The surface this binder covered was mostly loops, with an exposed tryptophan, a patch of valine and tyrosine side chains, a run of acidic residues and the start of the chain. It belonged to a TlpA family protein disulfide reductase from Pseudomonadota.

Target sequence: MTYRFLRCTGLILTIVLLTACGRSGNGEASTPTPAVAPAATAQSAPAPKDHPRLRVQTLDGKDWDLAQQRGKWVLVNYWATWCGPCLQEMPELSAMAAMRQHIVVIGLAYDEAEPTELRAFLAQHPVTYPIARVSVYSPPEDFGVPRTLPTSWLIGPDGRVVRKYSSQVTARMLDDDIAAHGGPKAG

The starting minibinder had 92 residues in four helices: SEEVEEFLEERYQELEELFQRYMNGEISSKEAQKEMEEIFETLEPVAEMGNEEKVEEFYEELAEEYKEKDAFIYGQIRYHFRKFRKRMRARR

Predicted structure:
């Protein structure tokens, strides 16, 4: 079936197929060049608050409140089941959350999946830190809406935002930033 | 029909213009949510008139176009598409 705008769909599909290069083995999309020109569009920081609030219910039904994490470094990680780079970073976030006593990680699933679907997904992609669903329609106000995923916020022990990451995060990046801001050094 | 196809094309263009205004920073996320909800709501009667498959194609194409462009827009499209599918299933 074709709509009139589907004339562009034919072109879009053709472009995707011909440039499906980006989808298939051409370096697999990961020709990723660095480039990230979108940096310009990604510069719209969500909330400008120094001490953001976040109160969510985790998938296991527990209340989780950022204000109760004082004394710890907190990584607030926006992700989605459809986000390949998000899934690539999960094992390292899990290892860090399990092994760094000074770090707390909370994963905010910015995803329309129902809780049962999300639990089934996580059974195949397990993590060691709590996961909470957030509304894609009305995401947490103090963190704003994400323009890219993954997006993460590093919150210091006093509740202040230390850093925003608009890309995948590694344990080394977090350890270095924590140490640079007066926290423990990684061993 | 041709009338339905023109209607859907106009809605698609309205959404593209709206999303461009949002991505350019001309309107807030709350303003964008309000405007896109109004447009998406107009699709439901069209689907109920026997055009459910065309409206599903509309959502699928819109989602594919924005999947790599903006996470907020993509999330909104998927949210409304899931809501649409739930309503159509409830009516069957």
């Amino acid at each position: 079936m074709t709509y009139r705008f589907l004339r562009c769909t034919g072109l879009i599909l053709t472009i995707v197929l011909l440039t499906a290069c980006g989808r298939s083995g051409n370096g697999e999309a990961s020709t990723p060049t660095p480039a990230v020109a979108p940096a310009a569009t990604a510069q719209s920081a969500p909330a400008p608050k120094d001490h953001p609030r976040l109160r969510v219910q985790t998938l296991d039904g527990k209340d989780w409140d950022l204000a109760q994490q004082r004394g710890k470094w907190v990584l607030v990680n926006y992700w989605a089941t459809w986000c390949g780079p998000c899934l690539q970073e999960m094992p390292e976030l899990s290892a860090m959350a399990a092994m760094r006593q000074h770090i707390v990680v909370i994963g905010l699933a910015y995803d329309e999946a129902e809780p049962t679907e999300l639990r089934a997904f996580l059974a195949q992609h397990p993590v060691t830190y709590p996961i909470a669903r957030v509304s894609v329609y009305s995401p947490p106000e103090d963190f704003g809406v994400p323009r890219t995923l993954p997006t993460s916020w590093l919150i210091g022990p006093d509740g202040r935002v230390v850093r925003k990451y608009s890309s995948q995060v590694t344990a080394r990046m977090l350890d270095d930033d924590i140490a640079a801001h007066g926290g423990p050094k990684a061993g | 029909s041709e009338e339905v196809e023109e209607f859907l094309e106009e809605r698609y263009q309205e959404l593209e213009e709206l999303f461009q205004r949002y991505m350019n920073g001309e309107i807030s996320s709350k303003e964008a949510q309000k405007e896109m909800e109004e447009i998406f709501e107009t699709l439901e009667p069209v689907a109920e008139m026997g055009n459910e498959e065309k409206v599903e194609e509309f959502y699928e194409e819109l989602a594919e176009e924005y999947k790599e462009k903006d996470a907020f827009i993509y999330g909104q499209i998927r949210y409304h598409f899931r809501k649409f599918r739930k309503r159509m299933r409830a009516r069957r």

Every structure and binding outcome here came from computation, not from experiment. Each design made one or more swaps in the template, meaning the best binder up to that point.

The first swap was Y22F, in helix 1, where the tyrosine rested against target R147. The prediction put this design ahead of the template, so F22 was kept. Phenylalanine lay against the same arginine, suggesting that the ring was enough, though the contacts did not explain why removing the hydroxyl helped.

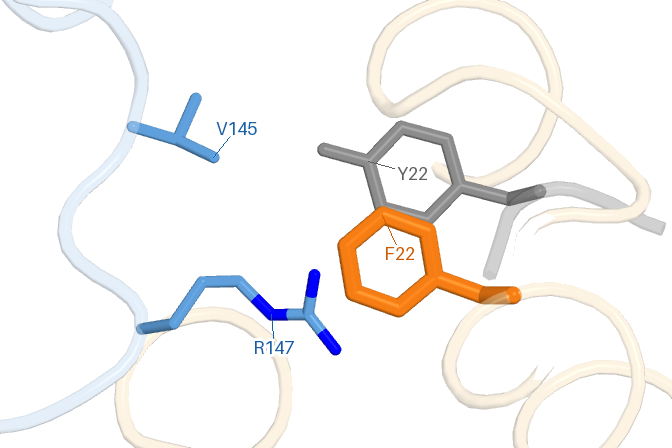
Y22F beside target V145 and R147, with the old side chain in gray, the new one in orange and target residues in blue. Each close-up shows one of several predicted models, with close polar atoms joined by dashes; the text goes by what most predictions agree on, which may be fewer bonds.

G75V changed a helix 4 glycine that only grazed target Y110 and V136. It was a predicted gain for binding and joined the template. Valine nestled against both residues and target W82, while binder E16 picked up a salt bridge to target R7. The branched side chain probably filled space that glycine had left empty.

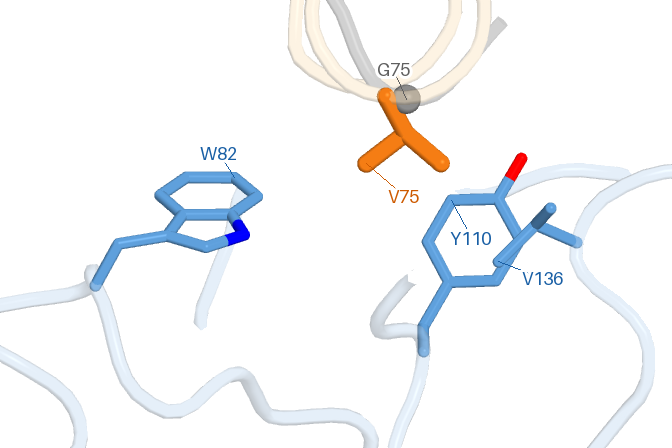
G75V among target W82, Y110 and V136.

E9M, Q33I and Q76N came together, in helices 1, 2 and 4. E9 had touched target L6, while Q33 and Q76 had hydrogen-bonded to the target backbone at Y137 and V136, respectively. In the model, the trio seemed favorable to binding, and all three were carried forward. M9 merely brushed target Y3, and I33 lost the hydrogen bond but stayed against target Y137. N76 kept its bond and added packing against target V136, and binder V75 reached target D111. The shorter amide may have allowed a closer fit, but no single swap could take the credit.

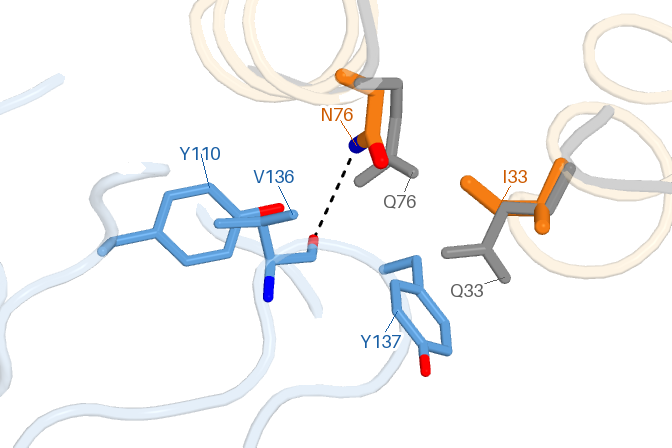
Q76N and Q33I with target Y110, V136 and Y137.

L8K replaced a helix 1 leucine that leaned on target Y3. According to the prediction, this design bound about as well as the template, which stayed unchanged. Lysine found no lasting partner and the binder shifted, separating its E65 from target R4 and pairing its K86 with target E114. Those changes may have roughly cancelled.

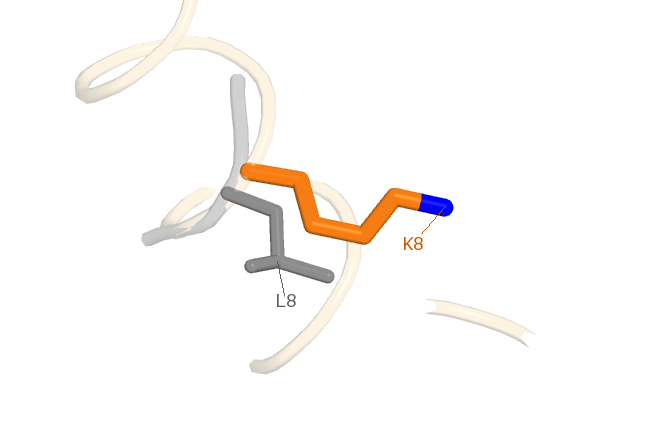
L8K, with the old binder overlaid on the new pose and no target residue near enough to draw.

Y74M exchanged a helix 4 tyrosine that lay against target W82. The design was computed to fall far behind the template and was dropped. Methionine still reached the tryptophan, but binder V75 lost target D111 and binder N76 lost its hold on target V136, despite new contacts elsewhere. A flat, rigid ring may have seated the helix in a way that a flexible chain could not.

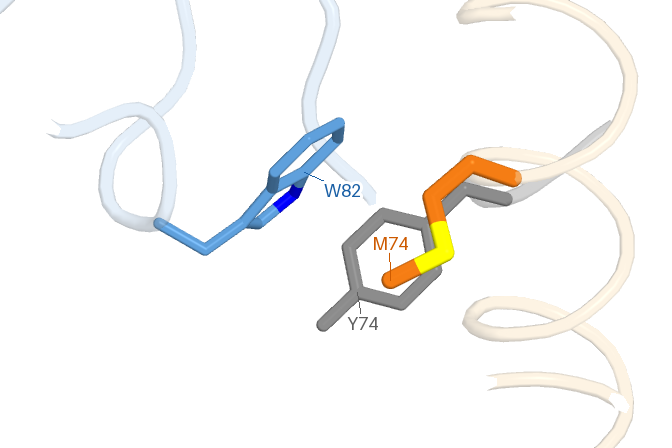
Y74M next to target W82.

The next design combined S29M, E65T and R82K. S29 in helix 2 had touched target V145, E65 in helix 3 had touched target R4, and R82 in helix 4 had met target E112 while forming salt bridges with target E114 and E117. The set was a predicted loss for binding and was not kept. In a shifted pose, M29 added target P139, T65 left target R4, and K82 held only target E117. Binder N76 also let go of target V136. A poorer grip on the acidic residues was one possible cause among several.

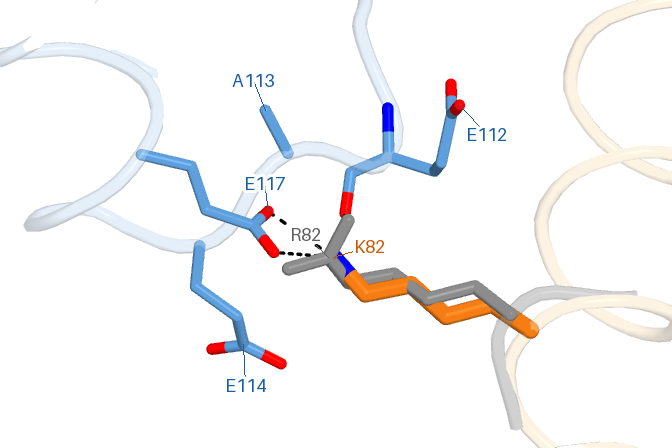
R82K with target E112, A113, E114 and E117.

V75T altered the valine tucked against target W82, Y110, D111 and V136. It seemed to matter little for modelled binding, and valine stayed. Threonine retained target Y110 and V136, and binder N76 gained a hydrogen bond to that tyrosine. Being close to valine in shape, threonine probably filled enough of the same space.

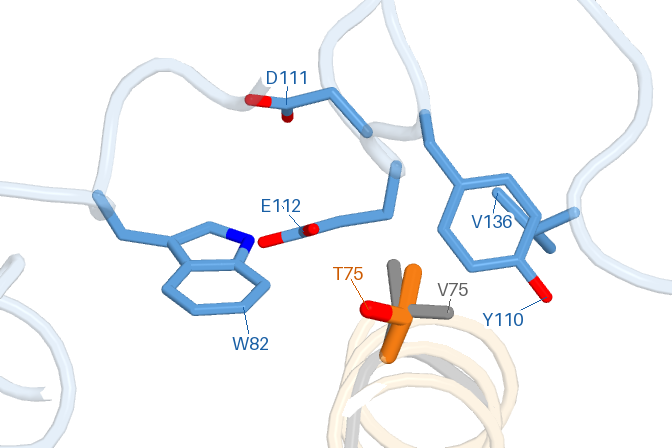
V75T with target W82, Y110, D111, E112 and V136, the old binder overlaid on the new pose.

I33M and R78K were made as a pair. I33 had rested on target Y137, while R78, in helix 4, had lain against target W82 and formed a salt bridge with target E112. The prediction had this design binding worse than the template, so it was set aside. M33 still met the tyrosine, and K78 kept the salt bridge but left the tryptophan. The binder also moved, pulling its N76 off target V136, which may have contributed to the decline.

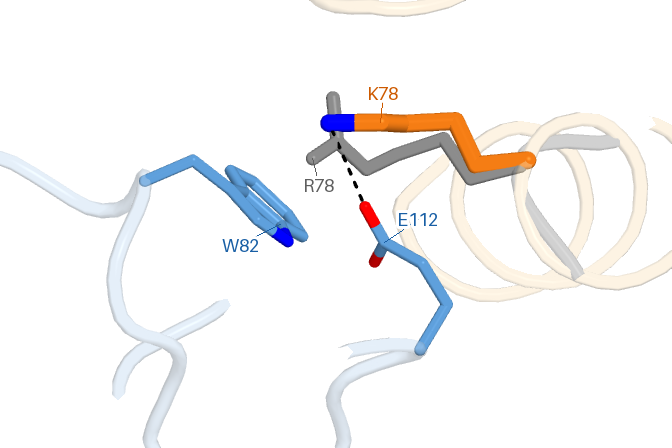
R78K near target W82 and E112, with the old binder superimposed on the new pose.

R78V and Y79E changed that same arginine and its neighbor, a tyrosine touching target E112, V136 and Y137. This design came out far behind in the prediction and was discarded. V78 touched target E112 with no salt bridge, and E79 remained against target V136 and Y137 in a shifted pose. Removing a positive charge and adding a negative one beside an acidic loop was a likely mismatch.

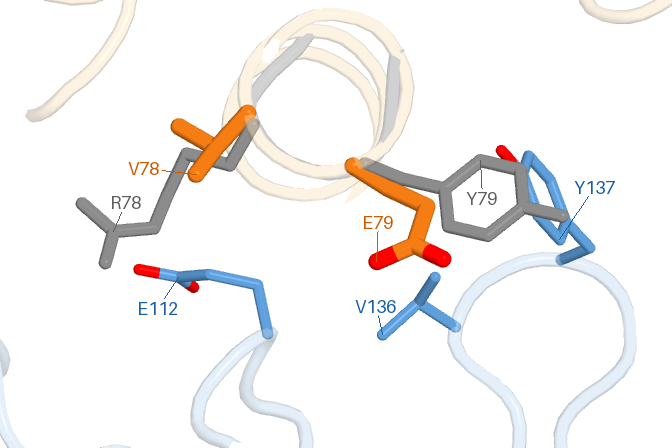
Y79E and R78V with target E112, V136 and Y137, the old binder overlaid on the new pose.

R78K was then made alone, again replacing the arginine that met target W82 and E112. It was roughly binding-neutral in the model, and the template kept arginine. Lysine lost the tryptophan but preserved the salt bridge, and as the pose shifted, binder R82 bonded to the backbone of target E112 and binder K86 paired with target E114. Charge appeared to be the main requirement here. The earlier paired loss therefore pointed toward I33M, alone or in combination.

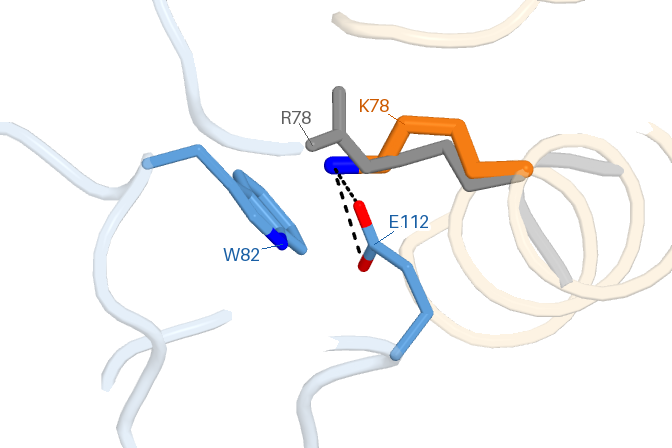
R78K beside target W82 and E112, with the old binder laid over the new pose.

R78Y put an aromatic ring in place of that arginine, between target W82 and E112. The swap looked strongly unfavorable to predicted binding and was left out. Tyrosine touched target E112 but lost both the salt bridge and the tryptophan, and packing loosened at binder V75 and N76. Since lysine had given up the tryptophan at little cost, the missing charge was the likelier cause.

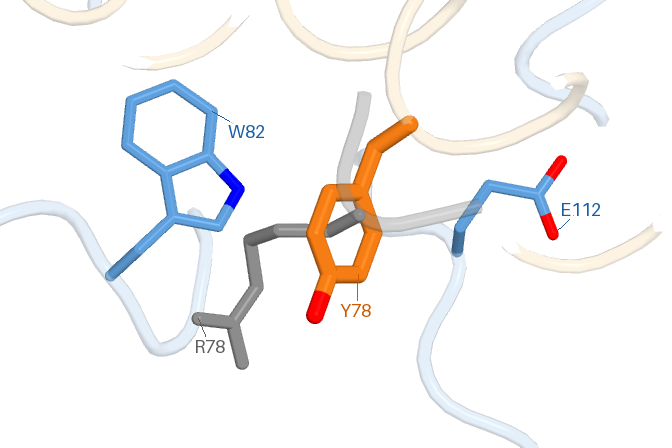
R78Y with target W82 and E112.

D70W, R78D and Y79N followed. D70, in the loop before helix 4, had formed a salt bridge with target R147, while R78 and Y79 together had covered target W82, E112, V136 and Y137. According to the prediction, the design bound far worse, and the template stood. The binder could not be placed reliably, so there were no new contacts to read. Removing salt bridges and pointing an aspartate toward a glutamate were plausible reasons.

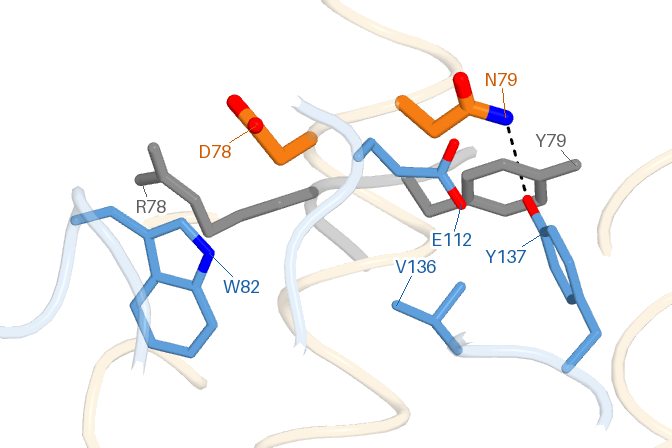
Y79N and R78D with target W82, E112, V136 and Y137.

E5D and Y79R changed a helix 1 glutamate with no stable partner in the template and the tyrosine against target E112, V136 and Y137. The pair was computed to come out ahead and became the new template. In an adjusted pose, D5 touched target M1, binder M9 settled on target Y3, and R79 lay along target V136 and Y137. Arginine's long chain may have preserved packing while its charge suited the acidic surroundings, but it formed no salt bridge, and neither swap was tried alone.

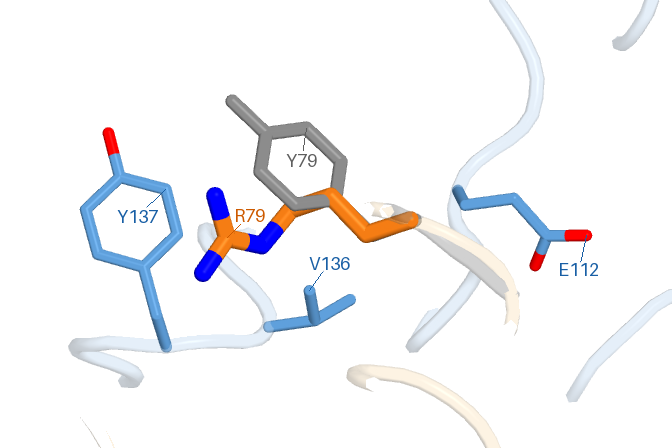
Y79R with target E112, V136 and Y137, the old binder superimposed on the new pose.

F7Y added a hydroxyl to a helix 1 phenylalanine that had no regular contact with the target. It was about neutral for predicted binding and was not adopted. The pose shifted and binder M9 slipped off target Y3, but the tyrosine found no partner either, which probably explained the small effect.

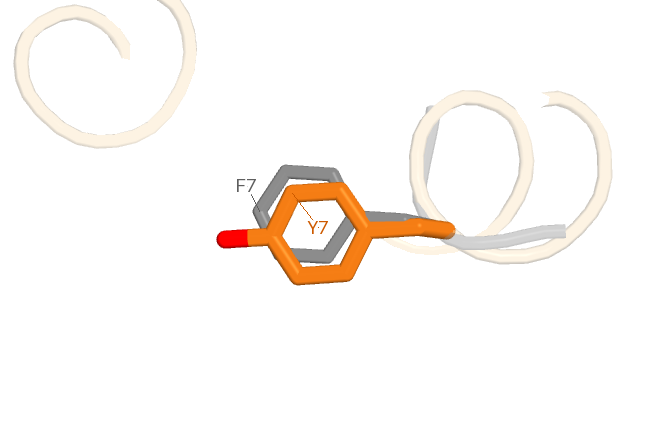
F7Y, with the old binder laid over the new pose and no target residue within drawing range.

D5S, K30H and R78H arrived together. D5 had touched target M1, K30 in helix 2 had skimmed target E141, and R78 had held target W82 and E112. In the model, the combination seemed highly unfavorable to binding, and it was rejected. The pose moved, S5 and H30 made no consistent contacts, and H78 touched target E112 without a salt bridge. Histidine is mostly uncharged at neutral pH, so this fit the pattern at position 78, though the other swaps may have contributed.

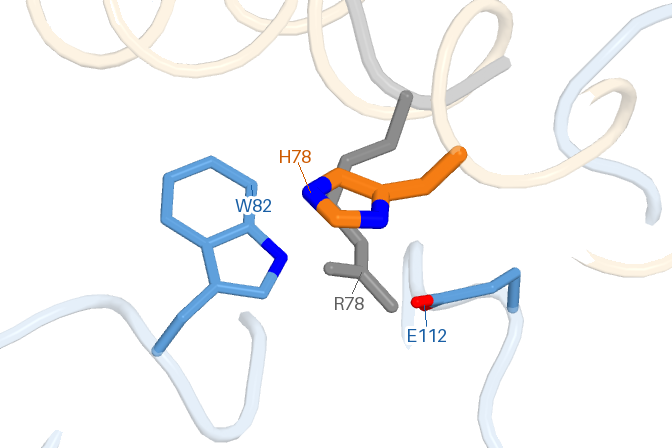
R78H next to target W82 and E112.

The best design overall carried E5D, E9M, Y22F, Q33I, G75V, Q76N and Y79R. It was predicted to bind far better than the starting binder, with a confidently modelled interface.

Its sequence: SEEVDEFLMERYQELEELFQRFMNGEISSKEAIKEMEEIFETLEPVAEMGNEEKVEEFYEELAEEYKEKDAFIYVNIRRHFRKFRKRMRARR

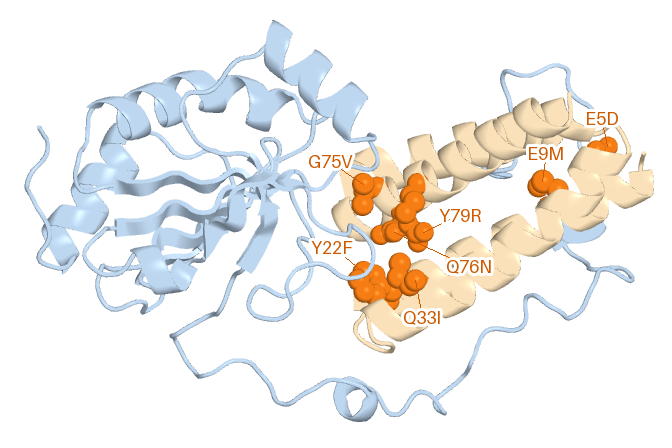
The whole final complex, with the target in pale blue, the binder in pale orange and side chains that differ from the start as orange spheres.

The predictions favored a binder anchored by helix 4, with A71 and F72 making backbone hydrogen bonds to target R147 and P146. Along that helix, they preferred tyrosine over methionine at 74 against target W82, a small branched valine or threonine at 75, and a positive arginine or lysine at 78 facing target E112. Phenylalanine at 22 suited target R147. With less certainty, because the swaps came in groups, they also favored isoleucine at 33 on target Y137, asparagine at 76 bonded to the backbone of target V136, and arginines at 79 and 82. What they disfavored was leaving position 75 bare, losing the ring at 74, loosening N76 from the target and, most consistently, putting an uncharged or acidic side chain at 78.